Student: How does a nanobody grip a site that mixes charged side chains, exposed backbone and small greasy patches? The target is the HIN-200 domain of myeloid cell nuclear differentiation antigen from Macaca fascicularis.

Target sequence: AQCQVDTRRNVPQKDPVTVMVLKATAPFKYESPEHGKSTMFHATVASKTQYFHVKVFDISLKEKFIRKKVITISDYSECKGVMEIKEASSVSDFDQNFEVPNRIIEIANKTPKISQLYKQASGTMVYGLFMVQKKSIHKKNTIYEIKDNTGSMDVVGNGKWHNIKCEKGDKLRLFCFQLRTVNRKLKLVCGSHSFIKVI

Starting nanobody: QVQLVESGGGLVQAGGSLRLSCAASGSTLSDYVTGWYRQAPGKQRELVAAILSDGDTVYGDFVKGRFTISRGNAKNTVYLQMNSLSVEDTAVYYCAAIRLGGGRFSRYYWGQGTQVTVSS

This is the structural model for those sequences.
């Protein structure tokens, strides 16, 4: 999927945003078509009125993305509903009082129900904590069937997410999986920026 | 899609009060974070106040207890009571609403703005 800043539509640059870090993954390696093996991490951050899922491609920023730290982010971009922080972006400490309503934190941490995922457009990026119902291991990928009280859906893991150590009843925290139609069924498909944490 | 119409702006003496209203149509505000932003010439837009879907409120640090946001659900309207106004409060005040969804950039809906001018 193509993730570019679309300057040709004359969309104004995003205002700087001050946010509190809610969580972040450890840095992990991924395959970039342009740069080969690269490293990134995910974070979730919240302002007083909204939240963002964030991809951070400059791993020198990891110490800025520590739970409860408050930072100001500028020159960021958006792709498929996810904030992206690259070399051109700026992240600075915010050394004043900054409180995020508990309601925003609750919404930021909420996992969408599987029935609601079936209502989303193909290409939507999905984050959440899901329970494994079945694990099917194939030659180059593994299908993790996830289930909740509203339905089930397949999660397709390839590369480093092929045959991860988990079993029925375990939970997978998914970062940046894409809804795509595969064989006429909507599935959560692993991309190069996807990350799984087994709980 | 929600449409937002502000009213209540105008000229007021320092120390005075104004009440802004934001009427919504097209959707019920109870599903939205709704609030007020302001922008003075040459400055970035800043949060004044917001009311969350559960009724909790947030305020910009500069408000310092002078403003109160409230929501009239029966009228689908959000109000901003502004007291103890000073020249620094002069700005265009915009009503804004955002529905937060699972893991996506949410889009603000904006009103056209109402001018507030505080004279000393």
């Amino acid at each position: 999927a193509q993730c570019q800043v679309d300057t040709r539509r004359n969309v104004p640059q995003k205002d700087p945003v001050t946010v509190m870090v809610l969580k972040a993954t450890a840095p992990f390696k991924y395959e970039s078509p342009e740069h080969g093996k690269s490293t990134m991490f995910h974070a979730t951050v919240a302002s007083k009125t909204q939240y963002f899922h964030v991809k951070v491609f400059d791993i020198s920023l990891k110490e800025k993305f520590i739970r409860k730290k408050v930072i100001t982010i500028s020159d960021y971009s958006e792709c498929k509903g996810v904030m992206e922080i690259k070399e051109a972006s700026s992240v600075s400490d915010f050394d004043q009082n900054f409180e995020v309503p508990n309601r925003i934190i609750e919404i930021a941490n909420k996992t969408p129900k599987i029935s609601q995922l079936y209502k989303q457009a193909s290409g939507t990026m999905v984050y959440g904590l899901f329970m494994v119902q079945k694990k099917s291991i194939h030659k180059k990928n593994t299908i993790y069937e996830i289930k909740d009280n509203t339905g089930s859906m397949d999660v397709v893991g390839n590369g480093k997410w092929h045959n991860i150590k988990c079993e029925k009843g375990d939970k997978l925290r998914l970062f940046c999986f894409q809804l795509r139609t595969v064989n006429r069924k909507l599935k959560l498909v692993c991309g190069s920026h996807s990350f799984i944490k087994v709980i | 899609q929600v449409q937002l119409v502000e009213s209540g702006g105008g000229l007021v003496q320092a120390g005075g009060s104004l009440r802004l209203s934001c009427a919504a149509s097209g959707s019920t505000l109870s599903d939205y974070v709704t609030g007020w932003y302001r922008q003075a010439p040459g400055k970035q837009r800043e949060l004044v106040a917001a009311i969350l879907s559960d009724g909790d409120t947030v305020y910009g640090d500069f408000v310092k207890g002078r403003f109160t946001i409230s929501r009239g659900n029966a009228k689908n309207t959000v109000y901003l009571q502004m007291n103890s106004l000073s020249v620094e409060d002069t700005a265009v005040y915009y009503c804004a609403a955002i529905r937060l969804g699972g893991g996506r950039f949410s889009r603000y809906y904006w009103g056209q703005g109402t001018q507030v001018t505080v004279s000393s």

Tutor: Everything we say about structures and binding comes from computed predictions, not measurements. Numbering is sequential along each chain, with no antibody scheme.

Initially, the binder's framework residues Arg45 and Asp61 form salt bridges with target Asp15 and Lys48. Its CDR2 loop rests against target Pro101, Arg103 and Ile104, while CDR3 reaches target Gln50, Tyr51 and Gly81.

Student: What do S53Q in CDR2 and F105S in CDR3 do?

Tutor: Predicted binding is greatly reduced. Binder Ser53 only grazes target Arg103, whereas binder Phe105 nestles against target Phe52, Glu78, Gly81 and Met83. Losing that ring may matter, but the mutant cannot be placed reliably, so the cause is uncertain.

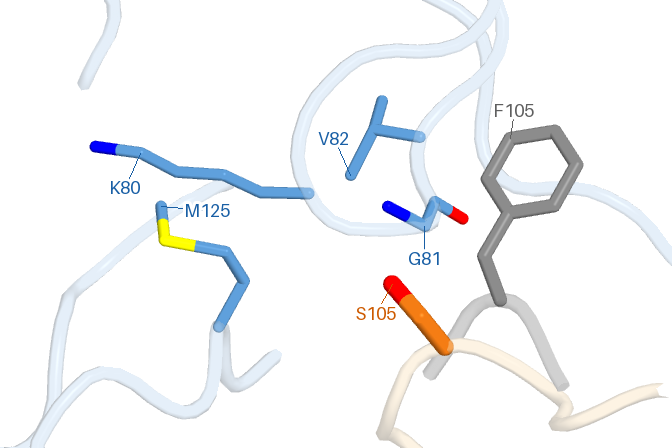
F105S near target Lys80, Gly81 and Met125, with the old binder overlaid on the new pose (old side chain gray, new orange, target blue). In every panel, a dashed line is a polar contact in that particular model; the text counts only contacts that most of the models share.

Student: And V33N in CDR1 with V58E in CDR2?

Tutor: Again, predicted binding is greatly reduced from the start. The binder's valines cover target Thr49 and Pro101, respectively. Polar replacements may suit those contacts poorly, though no dependable pose emerges.

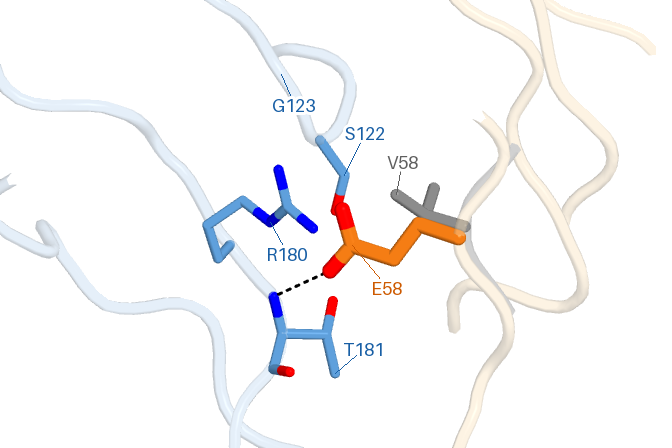
V58E near target Ser122, Gly123 and Arg180, with the old binder overlaid on the new pose.

Student: What about G101E and Y108Q in CDR3?

Tutor: Predicted binding is improved, and both mutations carry forward. Binder Glu101 gains a backbone hydrogen bond to target Tyr51, and binder position 108 switches its hydrogen bond from target Thr49 to Gln50. The pose shifts too, linking binder Ser53 to target Arg103 and binder Gly103 to target Tyr127. Neither mutation can be credited alone.

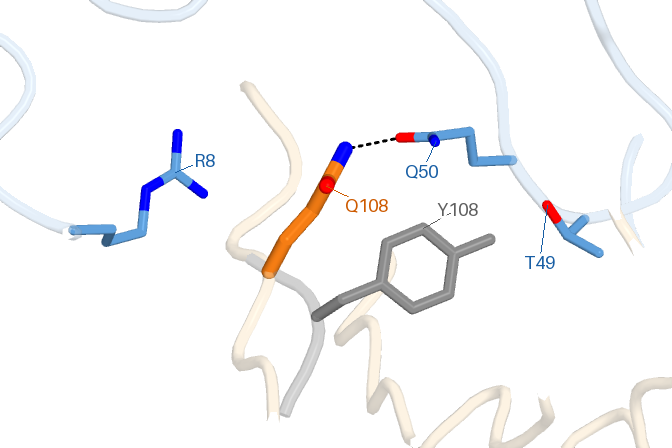
Y108Q beside target Arg8, Thr49 and Gln50.

Student: How do R104L and F105N fare in the same loop?

Tutor: They give improved predicted binding, making this the best design so far. Binder Leu104 gives up arginine's hydrogen bond to target Gln120 but lies against it and target Pro112, plausibly a good home for a nonpolar chain. Binder Asn105 still touches target Gly81 and adds a hydrogen bond to target Lys80's backbone.

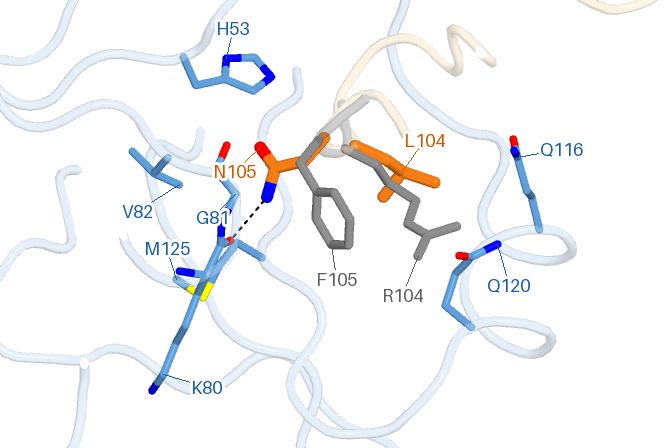
R104L and F105N among target Lys80, Gly81 and Gln120.

Student: Suppose we add S53W and G102D?

Tutor: Predicted binding is reduced. Binder Trp53 trades serine's hydrogen bond to target Arg103 for contact with target Ile104 and Ile107. Binder Asp102 meets target Lys110, but the neighbouring backbone bond to target Tyr127 disappears. The new contacts may not repay the lost bonds.

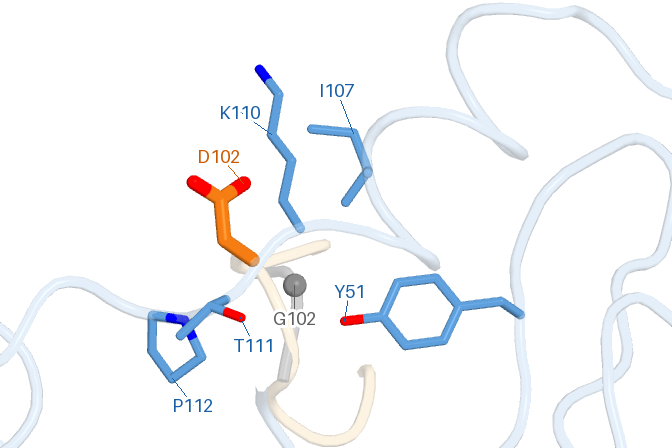
G102D near target Tyr51, Ile107 and Lys110.

Student: And G102W with R107S?

Tutor: That pair also leaves predicted binding reduced. Binder Trp102 reaches target Pro112, Gln116 and Gln120, yet binder Gly103 loses its backbone bonds to target Lys110 and Tyr127, suggesting that the ring displaces the loop. Binder position 107 has no lasting contact either way.

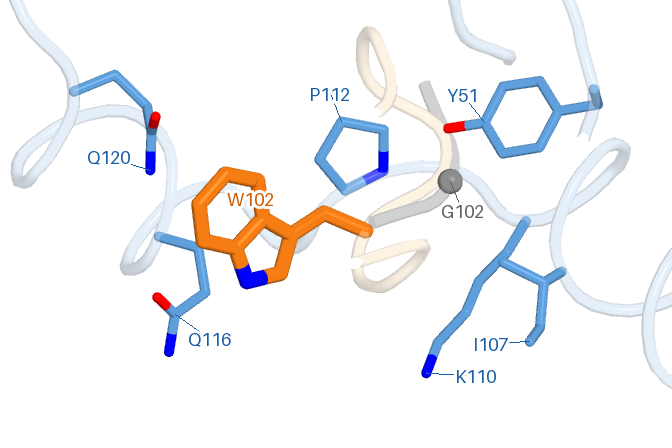
G102W near target Pro112, Gln116 and Gln120.

Student: What happens with N105M and Q108L?

Tutor: Predicted binding is essentially unchanged, so neither is kept. The binder loses hydrogen bonds to target Lys80 and Gln50, while its Met105 spreads over target His53, Gly81, Val82 and Tyr127. Added packing may offset the polar losses.

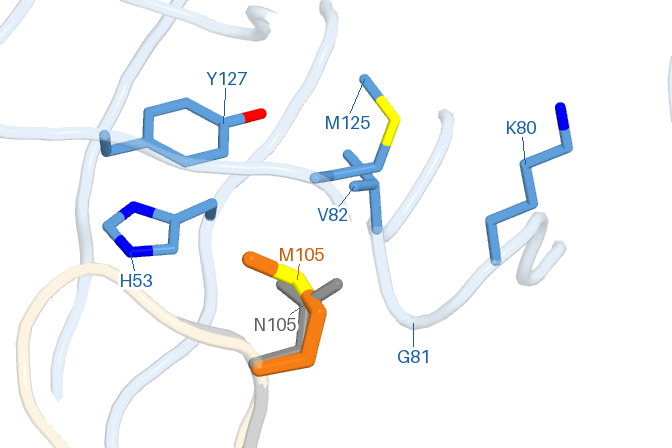
N105M beside target His53, Val82 and Tyr127.

Student: What about E101G with L104V?

Tutor: This design leaves predicted binding about the same and is set aside. Binder Gly101 loses its backbone bond to target Tyr51, but binder Gly103 gains one, perhaps compensating. Binder Val104 preserves leucine's contacts and also touches target Thr124.

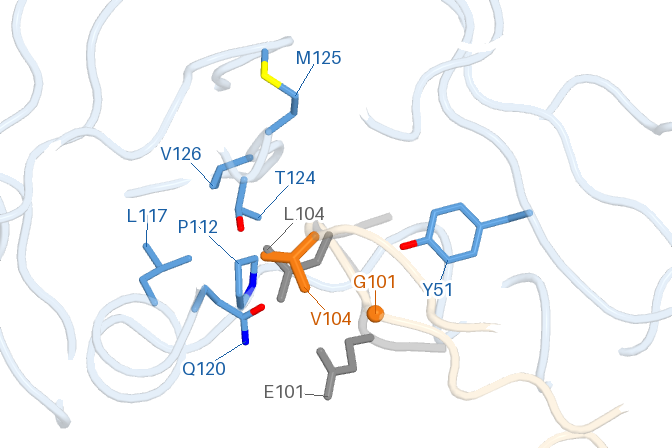
L104V and E101G near target Tyr51, Pro112 and Thr124.

Student: And V58F with G103S?

Tutor: Predicted binding is sharply reduced. The local contacts don't explain it: binder Phe58 still meets target Pro101, and binder Ser103 keeps glycine's backbone bonds while adding contact with target Pro112 and Tyr127. Farther off, binder Asp61 loses its salt bridge to target Lys48, so the extra bulk may unsettle the wider interface.

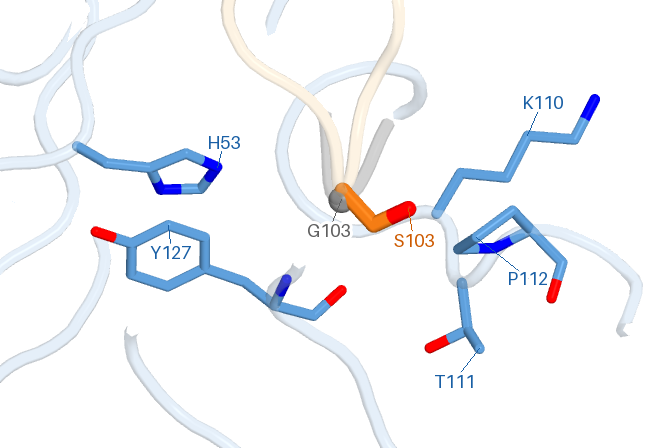
G103S among target Lys110, Pro112 and Tyr127.

Student: How do E101W and N105F compare with the best design so far?

Tutor: Their predicted binding is reduced. Binder Trp101 adds packing against target Gln116 and Gln120. However, binder Phe105 now only brushes the surface, and its ring cannot replace asparagine's hydrogen bond to target Lys80. Binder Leu104 also loses its backbone bond to target Tyr51.

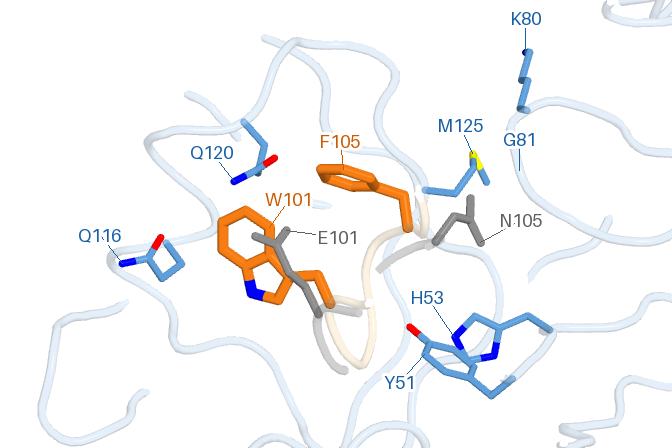
E101W and N105F near target Tyr51, Lys80 and Gln120.

Student: What do L52F in CDR2 and G102P in CDR3 give?

Tutor: Reduced predicted binding. Binder Phe52 keeps leucine's partners and adds target Arg103. Binder Pro102 presses against target Ile107 and Lys110, but binder Gly103 loses its backbone bond to that lysine. All three replacements for binder Gly102 accompany a lost bond next door, hinting that the loop needs glycine's small size or flexibility.

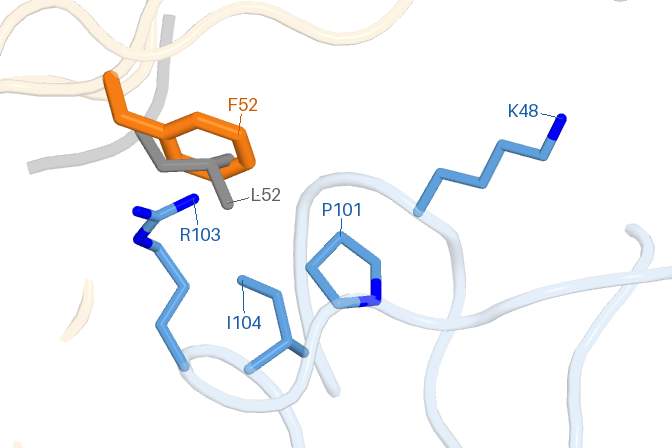
L52F beside target Pro101, Arg103 and Ile104.

Student: And G103W with N105L?

Tutor: Here predicted binding is greatly reduced. Binder Trp103 contacts target Pro112, Leu117, Gln120 and Val126, but forfeits glycine's backbone bonds to target Lys110 and Tyr127. Binder Leu105 likewise swaps the bond to target Lys80 for packing around target His53 and Val82. Tryptophan probably keeps the backbones apart.

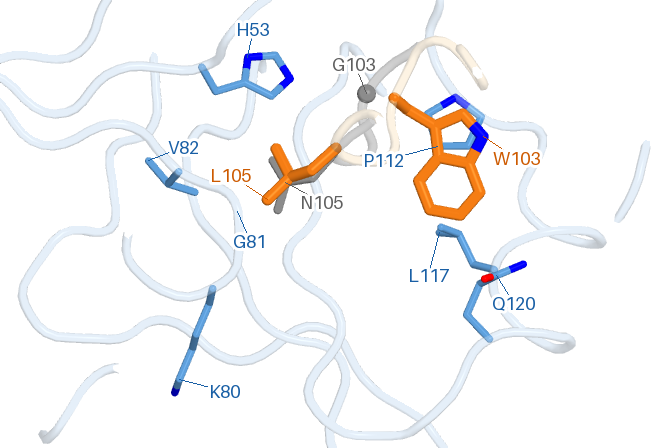
G103W and N105L among target His53, Val82, Pro112 and Leu117.

Student: What about E101I and L104M?

Tutor: Predicted binding is effectively unchanged, and the best design so far stands. Binder Ile101 retains the backbone bond to target Tyr51, which evidently needs no glutamate. Binder Met104 extends leucine's reach to target Gln116 and Thr124 without apparent benefit.

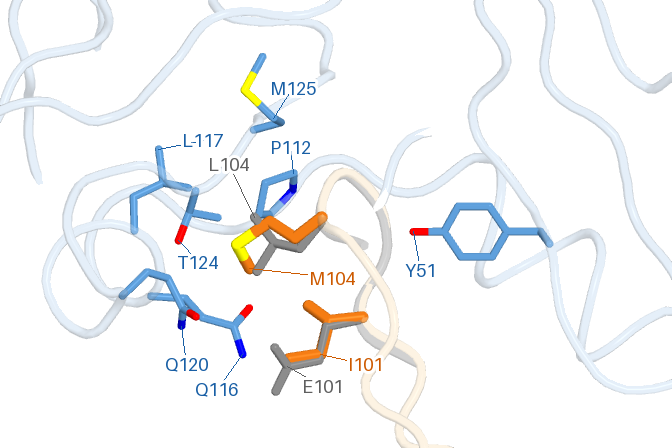
L104M and E101I near target Tyr51, Gln116 and Thr124.

Student: And E101I with N105A?

Tutor: Predicted binding is slightly improved, so both are kept. Binder Ile101 holds its bond to target Tyr51 and leans on target Gln116. Binder Ala105 loses the bond to target Lys80 but stays against target Gly81, while binder Leu104 gains target Val126. Snugger packing may explain the small gain.

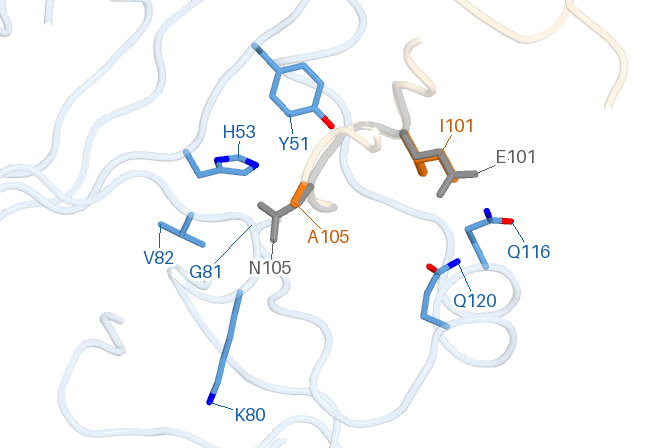
N105A and E101I near target Tyr51, Gly81 and Gln116.

Student: Which design is best overall?

Tutor: That last one, carrying G101I, R104L, F105A and Y108Q relative to the start. Its predicted binding is greatly improved overall, and its interface is modelled with confidence.

Final sequence: QVQLVESGGGLVQAGGSLRLSCAASGSTLSDYVTGWYRQAPGKQRELVAAILSDGDTVYGDFVKGRFTISRGNAKNTVYLQMNSLSVEDTAVYYCAAIRLIGGLASRQYWGQGTQVTVSS

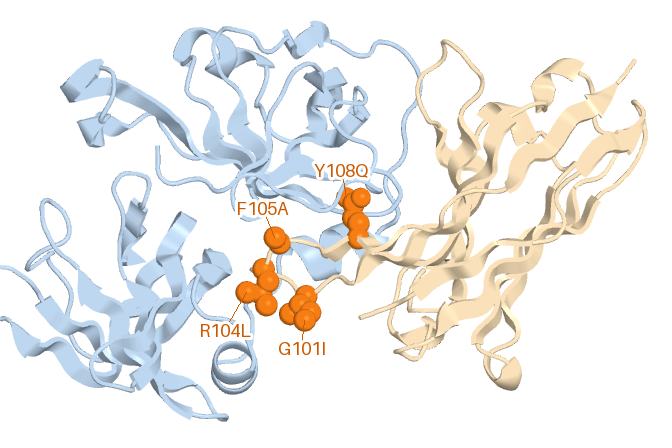
The final complex, with the target pale blue, the binder pale orange and side chains differing from the start as orange spheres.

Student: So what does this target want from a binder?

Tutor: The predictions favor a CDR3 that makes backbone hydrogen bonds to target Tyr51 and Tyr127. On the binder, they favor glycines at 102 and 103, with a nonpolar residue at 104, where leucine, valine and methionine appear comparable. Binder Ile101 and Ala105 supply modest packing, and binder Gln108 offers a polar partner to target Gln50.

Outside that loop, the favored binder keeps Asp61 paired with target Lys48, Tyr37 bonded to target Thr49 and Ser53 bonded to target Arg103. Its nonpolar Val33, Leu52 and Val58 cover target Thr49, Ile104 and Pro101.

Because the mutations come in pairs, these preferences are inferences. Still, the predictions argue against making both valines polar, replacing either glycine, or adding bulky rings at the expense of backbone hydrogen bonds.